Q: The target is a peptidase from Pseudomonas.

Target sequence: MALHIKRQALEQVLAHARRDHPIETCGIVASSLAGQVATRVVPMRNQAASTTFFQFDSREQLQVFRSLEERNEFHQAIYHSHTASEAYPSQDDVEYAGYPEAHHLIVSTWERTKEPVRSFRVLHGKVIEESISILE

Starting binder sequence: MKKISKEQLKEFKELAKEFKKWLKDNKDASKEEIEKAVDDFLEQLLEILDKYGIQFDIFIPFVRKIMRVVRKR

Predicted structure:
Amino acid sequence: MALHIKRQALEQVLAHARRDHPIETCGIVASSLAGQVATRVVPMRNQAASTTFFQFDSREQLQVFRSLEERNEFHQAIYHSHTASEAYPSQDDVEYAGYPEAHHLIVSTWERTKEPVRSFRVLHGKVIEESISILE
Amino acid sequence: MKKISKEQLKEFKELAKEFKKWLKDNKDASKEEIEKAVDDFLEQLLEILDKYGIQFDIFIPFVRKIMRVVRKR
């Protein structure tokens, strides 16, 4: 099923990734429970502070998910950036993927990228690419 | 690693049981008192996760359930 995402949210994700290049960025894009459209970007700290890997901080994850519950929101997409490769999940991305219910949105800030924005589901070690439907 | 040993699971179950008992014993608690009890519980959960190197994401459904119970009070 396609990832439905507001254009403004996607632009915020891209701006985050571009600003922090060459450190990998990460976060979530929340939806309302009723709409299931990724609308609200929640940038999160890459605790790894790495050009090739990302990791959420457990305390920040807790704070974010408490906020989602208070807002009646869902973690519709988990996003991170690649700074020197295409927007495709690495072996580590697949191995350490959490959040099976979320879309995995990957954006590439690599200057040579041919497809800078792609969306996947990662289920039982399998990568399934899904289209992105951008809503105004 | 995502695998939780029986001993690790027991520690989480004991923590959850203590929190459930607190809620039952403190039905008249103020919203502020309940929020503090939730914060203390979740801090203890985070300490256990750090101790065993367990990723937080496996507890997201449980945390969301707790938050819903708290909001109903």

All structures and binding effects here are model predictions, with no measurement behind them.

The first candidate makes D57->L and M67->S in the binder's third helix, where D57 rests against the target's Y99 and M67 against its E69. What happens?

A: Predicted binding is reduced, and the starting binder remains the working design. The model cannot place the candidate reliably, so there are no new contacts to explain the loss or separate the two mutations.

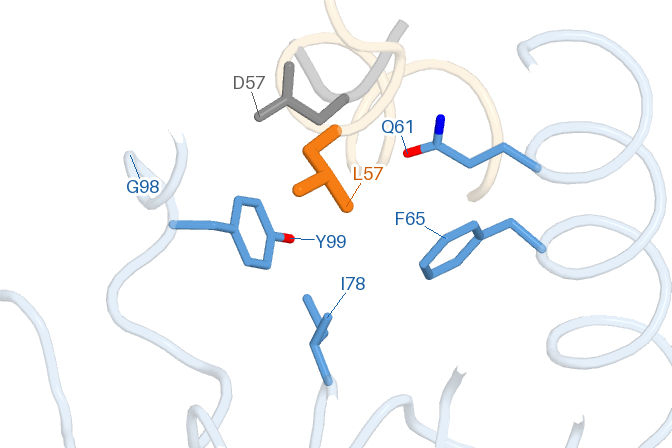
D57->L near the target's Q61, F65 and Y99, with the old side chain gray, the new one orange and target residues blue. Throughout, dashed lines are the polar contacts of just the one model drawn; the text counts only contacts that most of the models share.

Q: What about F56->L? This binder loop residue lies against S58, Q61 and L62 on a target helix.

A: It brings a large predicted gain and becomes the working design. Leucine touches the same three residues, while the binder adds contacts nearby: its Q55 with the target's Q55, D57 in a hydrogen bond to Q61, and R64 with F65. Binder L42 loses its contacts. The smaller side chain probably lets the loop settle better against the helix.

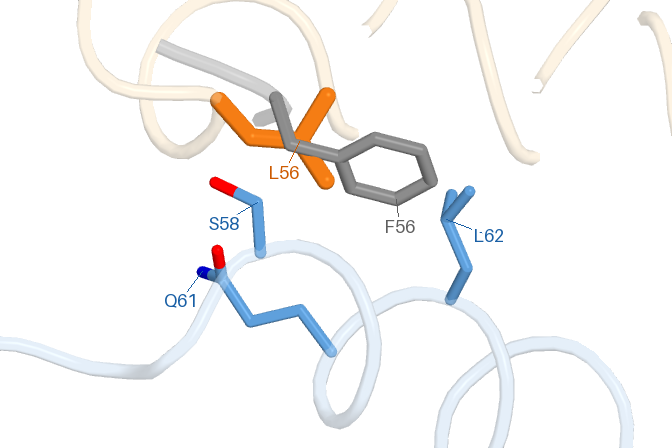
F56->L beside the target's S58, Q61 and L62.

Q: And L46->D, in the binder's second helix, where leucine meets the target's R59 and L62?

A: The predicted loss is large, so leucine stays. Aspartate only grazes the target's S58 and R59, and binder D57 loses its hydrogen bond. Despite the arginine nearby, a short, charged side chain seems a poor substitute for nonpolar cover over the target's L62.

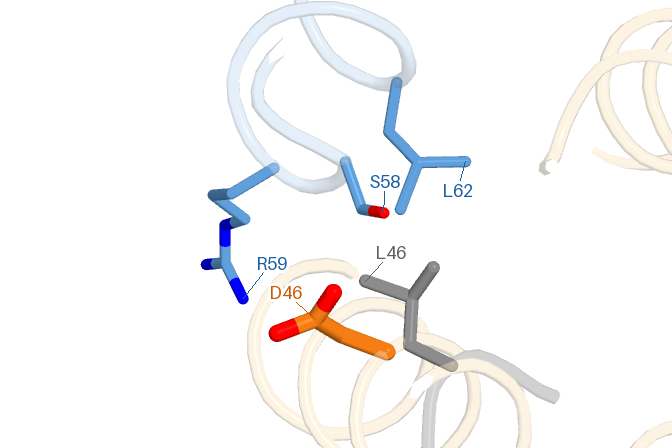
L46->D with the target's S58, R59 and L62.

Q: Binder loop residue I54 has no lasting contact with the target. What does I54->Q do?

A: Predicted binding is essentially unchanged, and the mutation is not kept. Glutamine finds no partner either, which may be why the added polarity matters little.

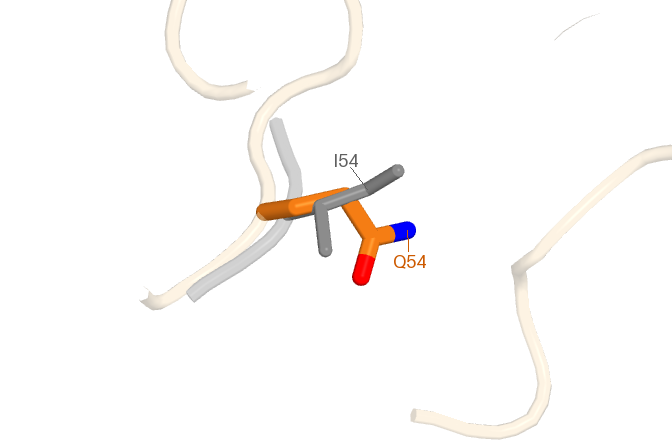
I54->Q, with no target residue close enough to draw.

Q: Next come M1->R and M67->F. The binder's M1 has no stable partner, and its M67 now touches the target's L62, F65, R66 and E69.

A: The pair gives a predicted gain, and both enter the working design. R1 lies against the target's F53 and Y96, forms a salt bridge with D92 and hydrogen-bonds to Y96 through its backbone. Binder K3 also reaches the target's E95. The new F67 ring covers the target's F65, R66 and E69. An extra foothold and a broader nonpolar surface could both help, but neither is tested alone.

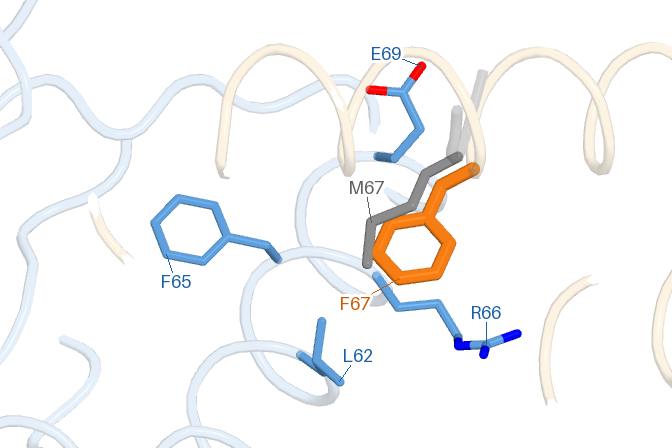
M67->F among the target's L62, F65, R66 and E69.

Q: How does L56->F fare, with the binder's leucine currently against the target's S58, Q61 and L62?

A: Predicted binding is greatly reduced, and L56 is retained. Phenylalanine reaches the same residues, but the binder's Q55 contact and D57 hydrogen bond disappear. Both arrived with leucine, which suggests that the ring disturbs how its neighbors fit.

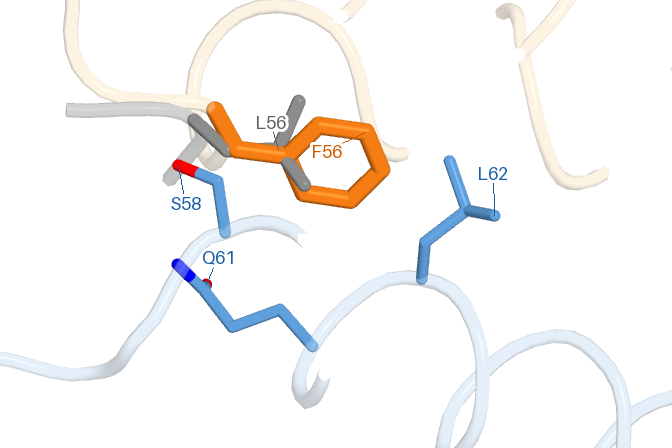
L56->F next to the target's S58, Q61 and L62.

Q: V38, in the binder's second helix, just brushes the target's R66. What follows from V38->L?

A: Predicted binding is improved, and L38 joins the working design. Leucine hardly reaches R66 either, but binder E35 now forms a salt bridge with it, and binder R71 hydrogen-bonds to the target's N72. The benefit may be indirect, since leucine favors helices more than valine does and could adjust the binder's own packing.

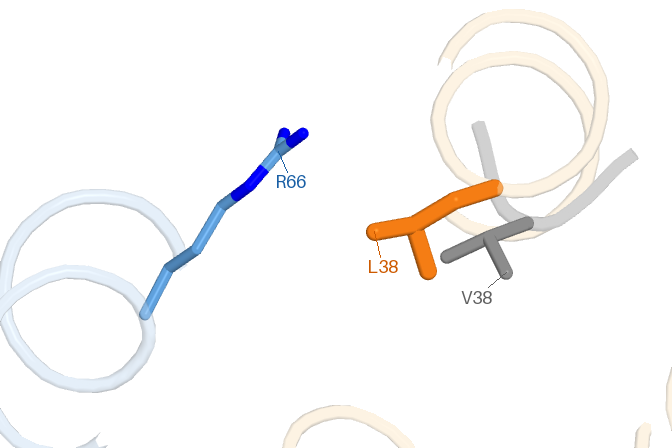
V38->L near the target's R66.

Q: Now take E35->N with G53->P. Binder E35 has that salt bridge to the target's R66, while G53 sits in a binder loop with no regular target contact.

A: This is a predicted loss, and neither is adopted. N35 hydrogen-bonds to R66 but offers no opposite charge, and P53 finds no partner. A weaker pairing or a stiffer loop could be responsible.

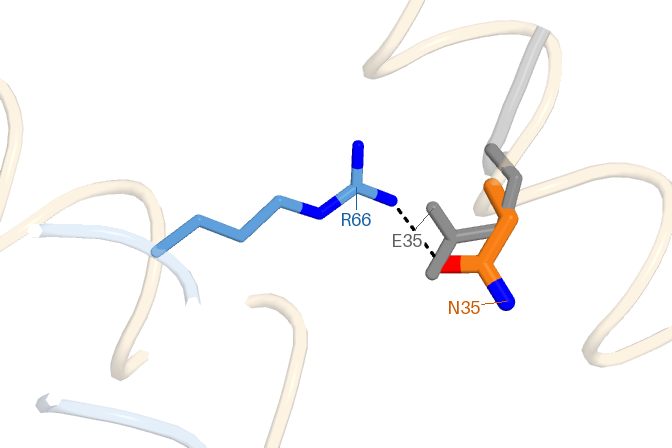
E35->N beside the target's R66.

Q: What does I54->Q do in the present working design, where the binder's isoleucine still lacks a partner?

A: Again there is no clear change in predicted binding, so I54 stays. Glutamine also remains clear of the target, consistent with a position outside the interface.

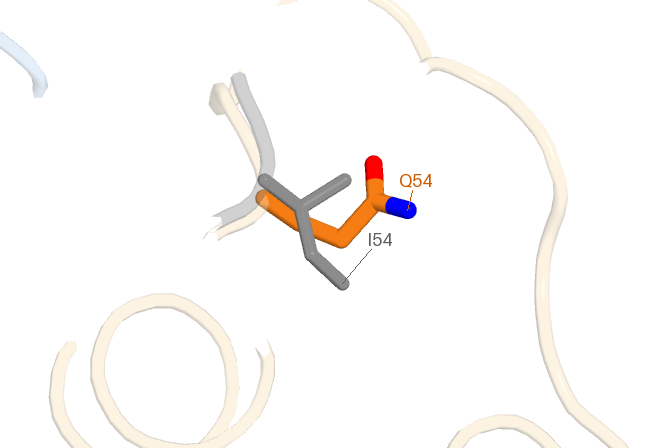
I54->Q, with no target residue within drawing range.

Q: Suppose I54->Q is combined with L56->F. Binder I54 is still free of the target, and L56 touches the target's Q61 and L62.

A: A large predicted loss results, and the pair is dropped. Q54 has no partner and F56 touches the same two residues, so the contacts do not explain it. Phenylalanine is the likely cause, as I54->Q alone is neutral.

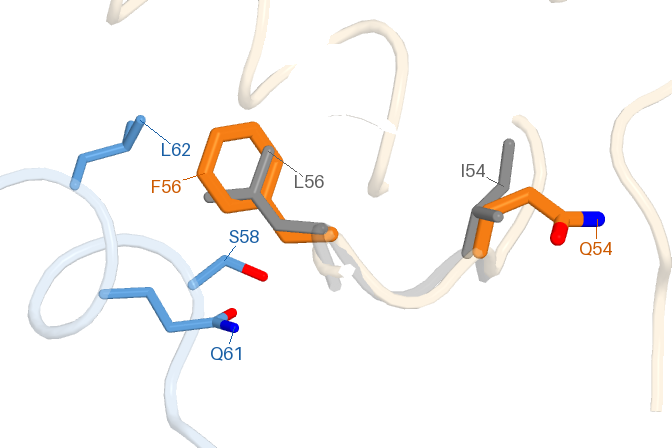
L56->F and I54->Q, with the target's S58, Q61 and L62.

Q: What of L46->I with R64->F? Binder L46 touches the target's S58, R59 and L62. R64, in the binder's third helix, lies against the target's F65, L68 and E69, forms a salt bridge with E69, and hydrogen-bonds to H75 and the E73 backbone.

A: Predicted binding is sharply reduced, so the working design stands. I46 keeps the target's R59 and L62 but loses S58. F64 touches only F65 and E69 and cannot replace arginine's polar bonds. Either that or isoleucine's different branching could be costly.

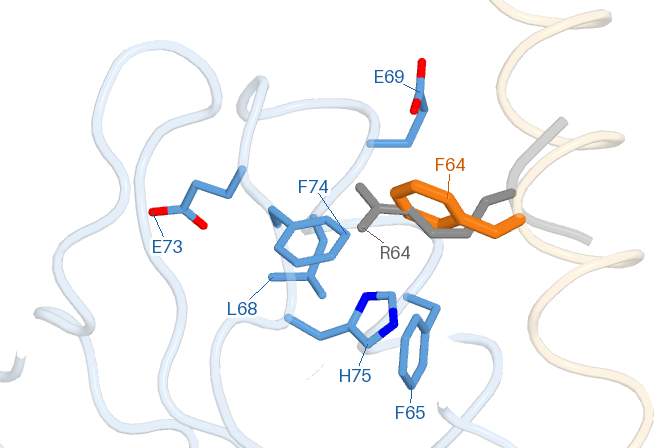
R64->F amid the target's F65, L68, E69, E73 and H75.

Q: And L56->F alone in this design, replacing the binder leucine that meets the target's Q61 and L62?

A: It too produces a large predicted loss and is set aside. The ring keeps both partners, but binder R1 loses the target's Y96, and the two chains' Q55 residues part. Extra bulk here apparently shifts contacts elsewhere.

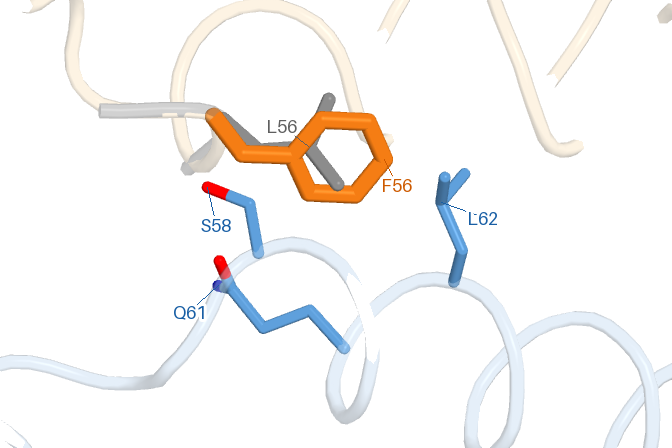
L56->F against the target's S58, Q61 and L62.

Q: Another candidate pairs R1->E with I60->M. Binder R1 touches the target's F53 and Y96 and hydrogen-bonds to the F54 backbone. I60, in the binder's third helix, rests on the target's F65 and Y99.

A: Predicted binding is reduced, and neither carries forward. E1 scarcely reaches Y96, and M60 trades Y99 for the target's Q61. Binder R64 loses its hold on the target's L68 and E73, and binder E35 ends up near the like-charged target E70. An acid plausibly suits the region around the target's D92 and E95 poorly, though methionine may share the blame.

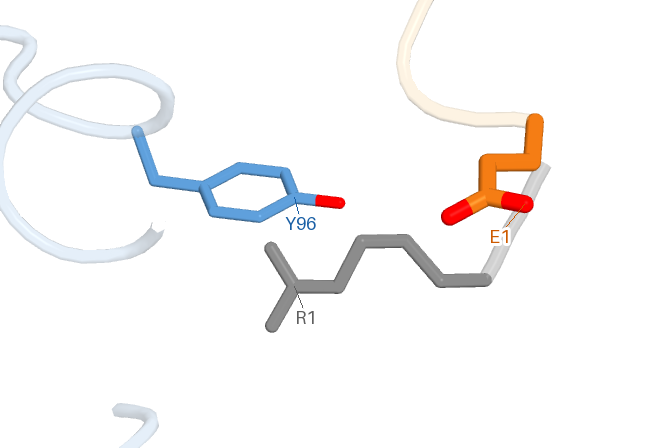
R1->E near the target's Y96, with the old binder overlaid on the new pose.

Q: How about R64->Y with F67->S? Binder R64 has its network with the target's F65, L68, E69, E73 and H75, and F67 covers the target's F65, R66 and E69.

A: The model predicts a large loss, so both original residues stay. Y64 touches the target's F65, E69, F74 and H75 and hydrogen-bonds to H75, but makes no salt bridge. S67 reaches only E69. The binder's E35 salt bridge, I60 contact with Y99 and R71 bond to N72 also go. Serine probably leaves too much surface uncovered, although tyrosine's part cannot be separated.

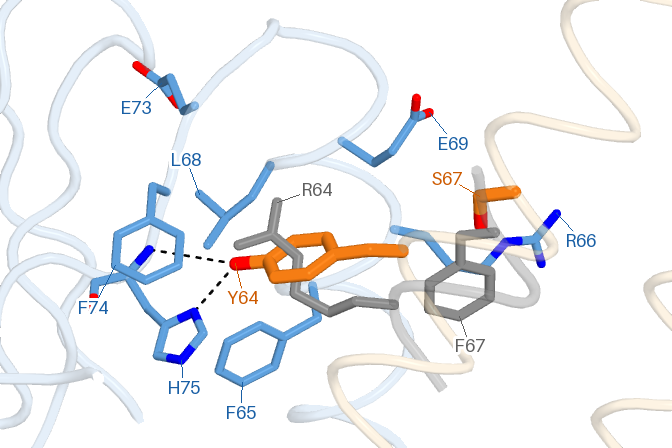
R64->Y and F67->S with the target's F65, R66, E69, F74 and H75.

Q: What does G53->P do by itself, given that this binder glycine has no persistent target contact?

A: There is a predicted loss, and glycine is kept. Proline makes no contact either, so the interface offers no explanation. The loop may need a backbone shape that glycine allows and proline forbids. This could also account for some of the earlier loss alongside E35->N.

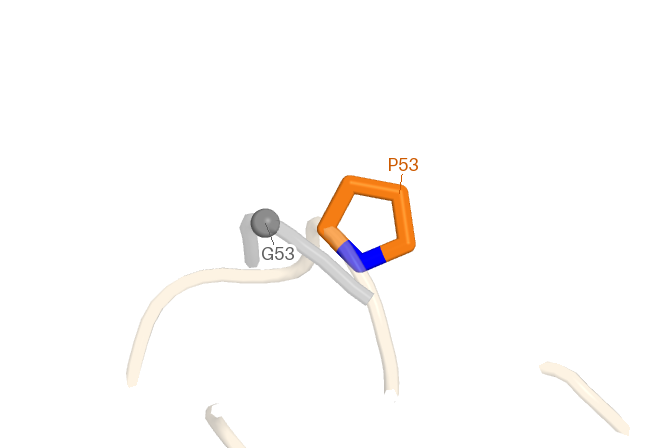
G53->P, with no target residue near enough to show.

Q: Consider Q55->R with F67->L. The binder's loop residue Q55 touches the target's Q55, and its F67 lies on the target's F65, R66 and E69.

A: Predicted binding holds about level, and the working design is unaltered. L67 keeps all three partners. R55 adds the target's Y96, while binder R1 loses it and D57 loses its hydrogen bond. Leucine may be large enough at 67, though the two mutations could be offsetting each other.

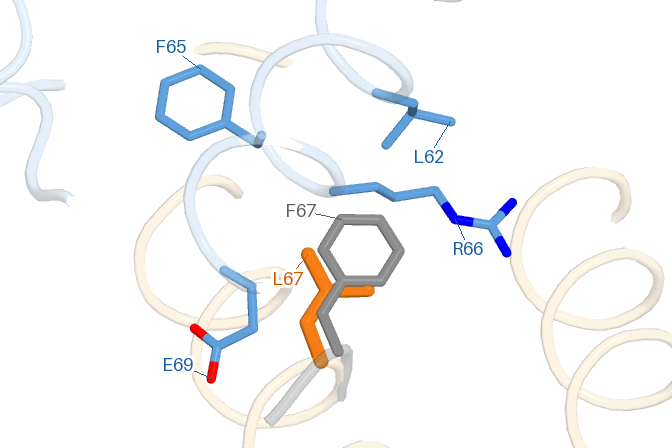
F67->L beside the target's L62, F65, R66 and E69.

Q: And R64->E? That reverses the charge of the binder residue that pairs with the target's E69 and also reaches F65, L68, E73 and H75.

A: Predicted binding is about unchanged, and R64 stays. Glutamate keeps only the F65 contact and a hydrogen bond to H75. Arginine's salt bridge therefore seems dispensable, and its absence alone is unlikely to explain the losses in the candidates with aromatic rings here.

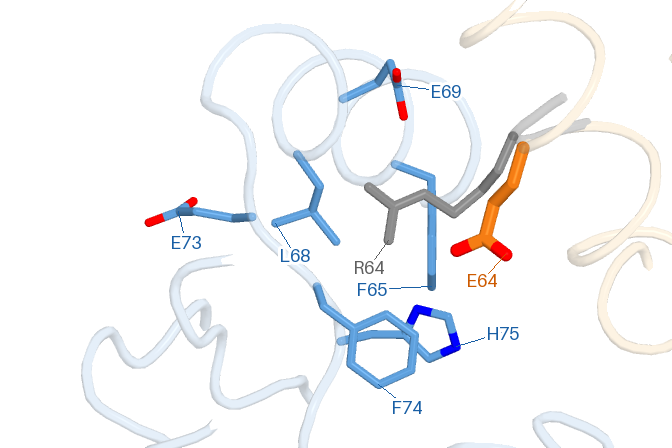
R64->E among the target's F65, L68, E69, E73 and H75.

Q: Which design comes out best overall?

A: The one carrying M1->R, V38->L, F56->L and M67->F. It shows a large predicted gain over the start, with a confidently modelled interface.

Final binder sequence: RKKISKEQLKEFKELAKEFKKWLKDNKDASKEEIEKALDDFLEQLLEILDKYGIQLDIFIPFVRKIFRVVRKR

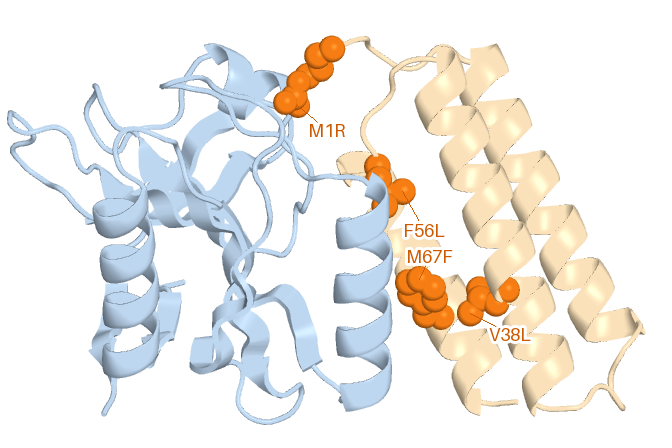
The final complex, with the target pale blue, the binder pale orange and side chains that differ from the start as orange spheres.

Q: What does this target want from a binder?

A: The predictions favor nonpolar cover along the target helix from S58 to E69. Leucine at binder position 56, against the target's Q61 and L62, has the strongest support, followed by leucine at 46. Binder I60 covers the target's F65 and Y99, and a sizeable nonpolar residue at 67, phenylalanine or perhaps leucine, covers F65, R66 and E69.

Charged residues line this core, though most are not tested individually. Binder E35 and D39 pair with the target's R66, E43 with its R59, and R68 and R71 with its E69. The binder's R1 and K3 reach the target's Y96 and E95. Binder position 64 accepts arginine or glutamate, and 54 isoleucine or glutamine. With little or no direct contact, L38 and G53 are also favored.

The predictions argue against phenylalanine at binder position 56, aspartate at 46 and proline at 53. Serine at 67, aromatic rings at 64 and glutamate at 1 are less certain risks, since each appears only alongside another mutation.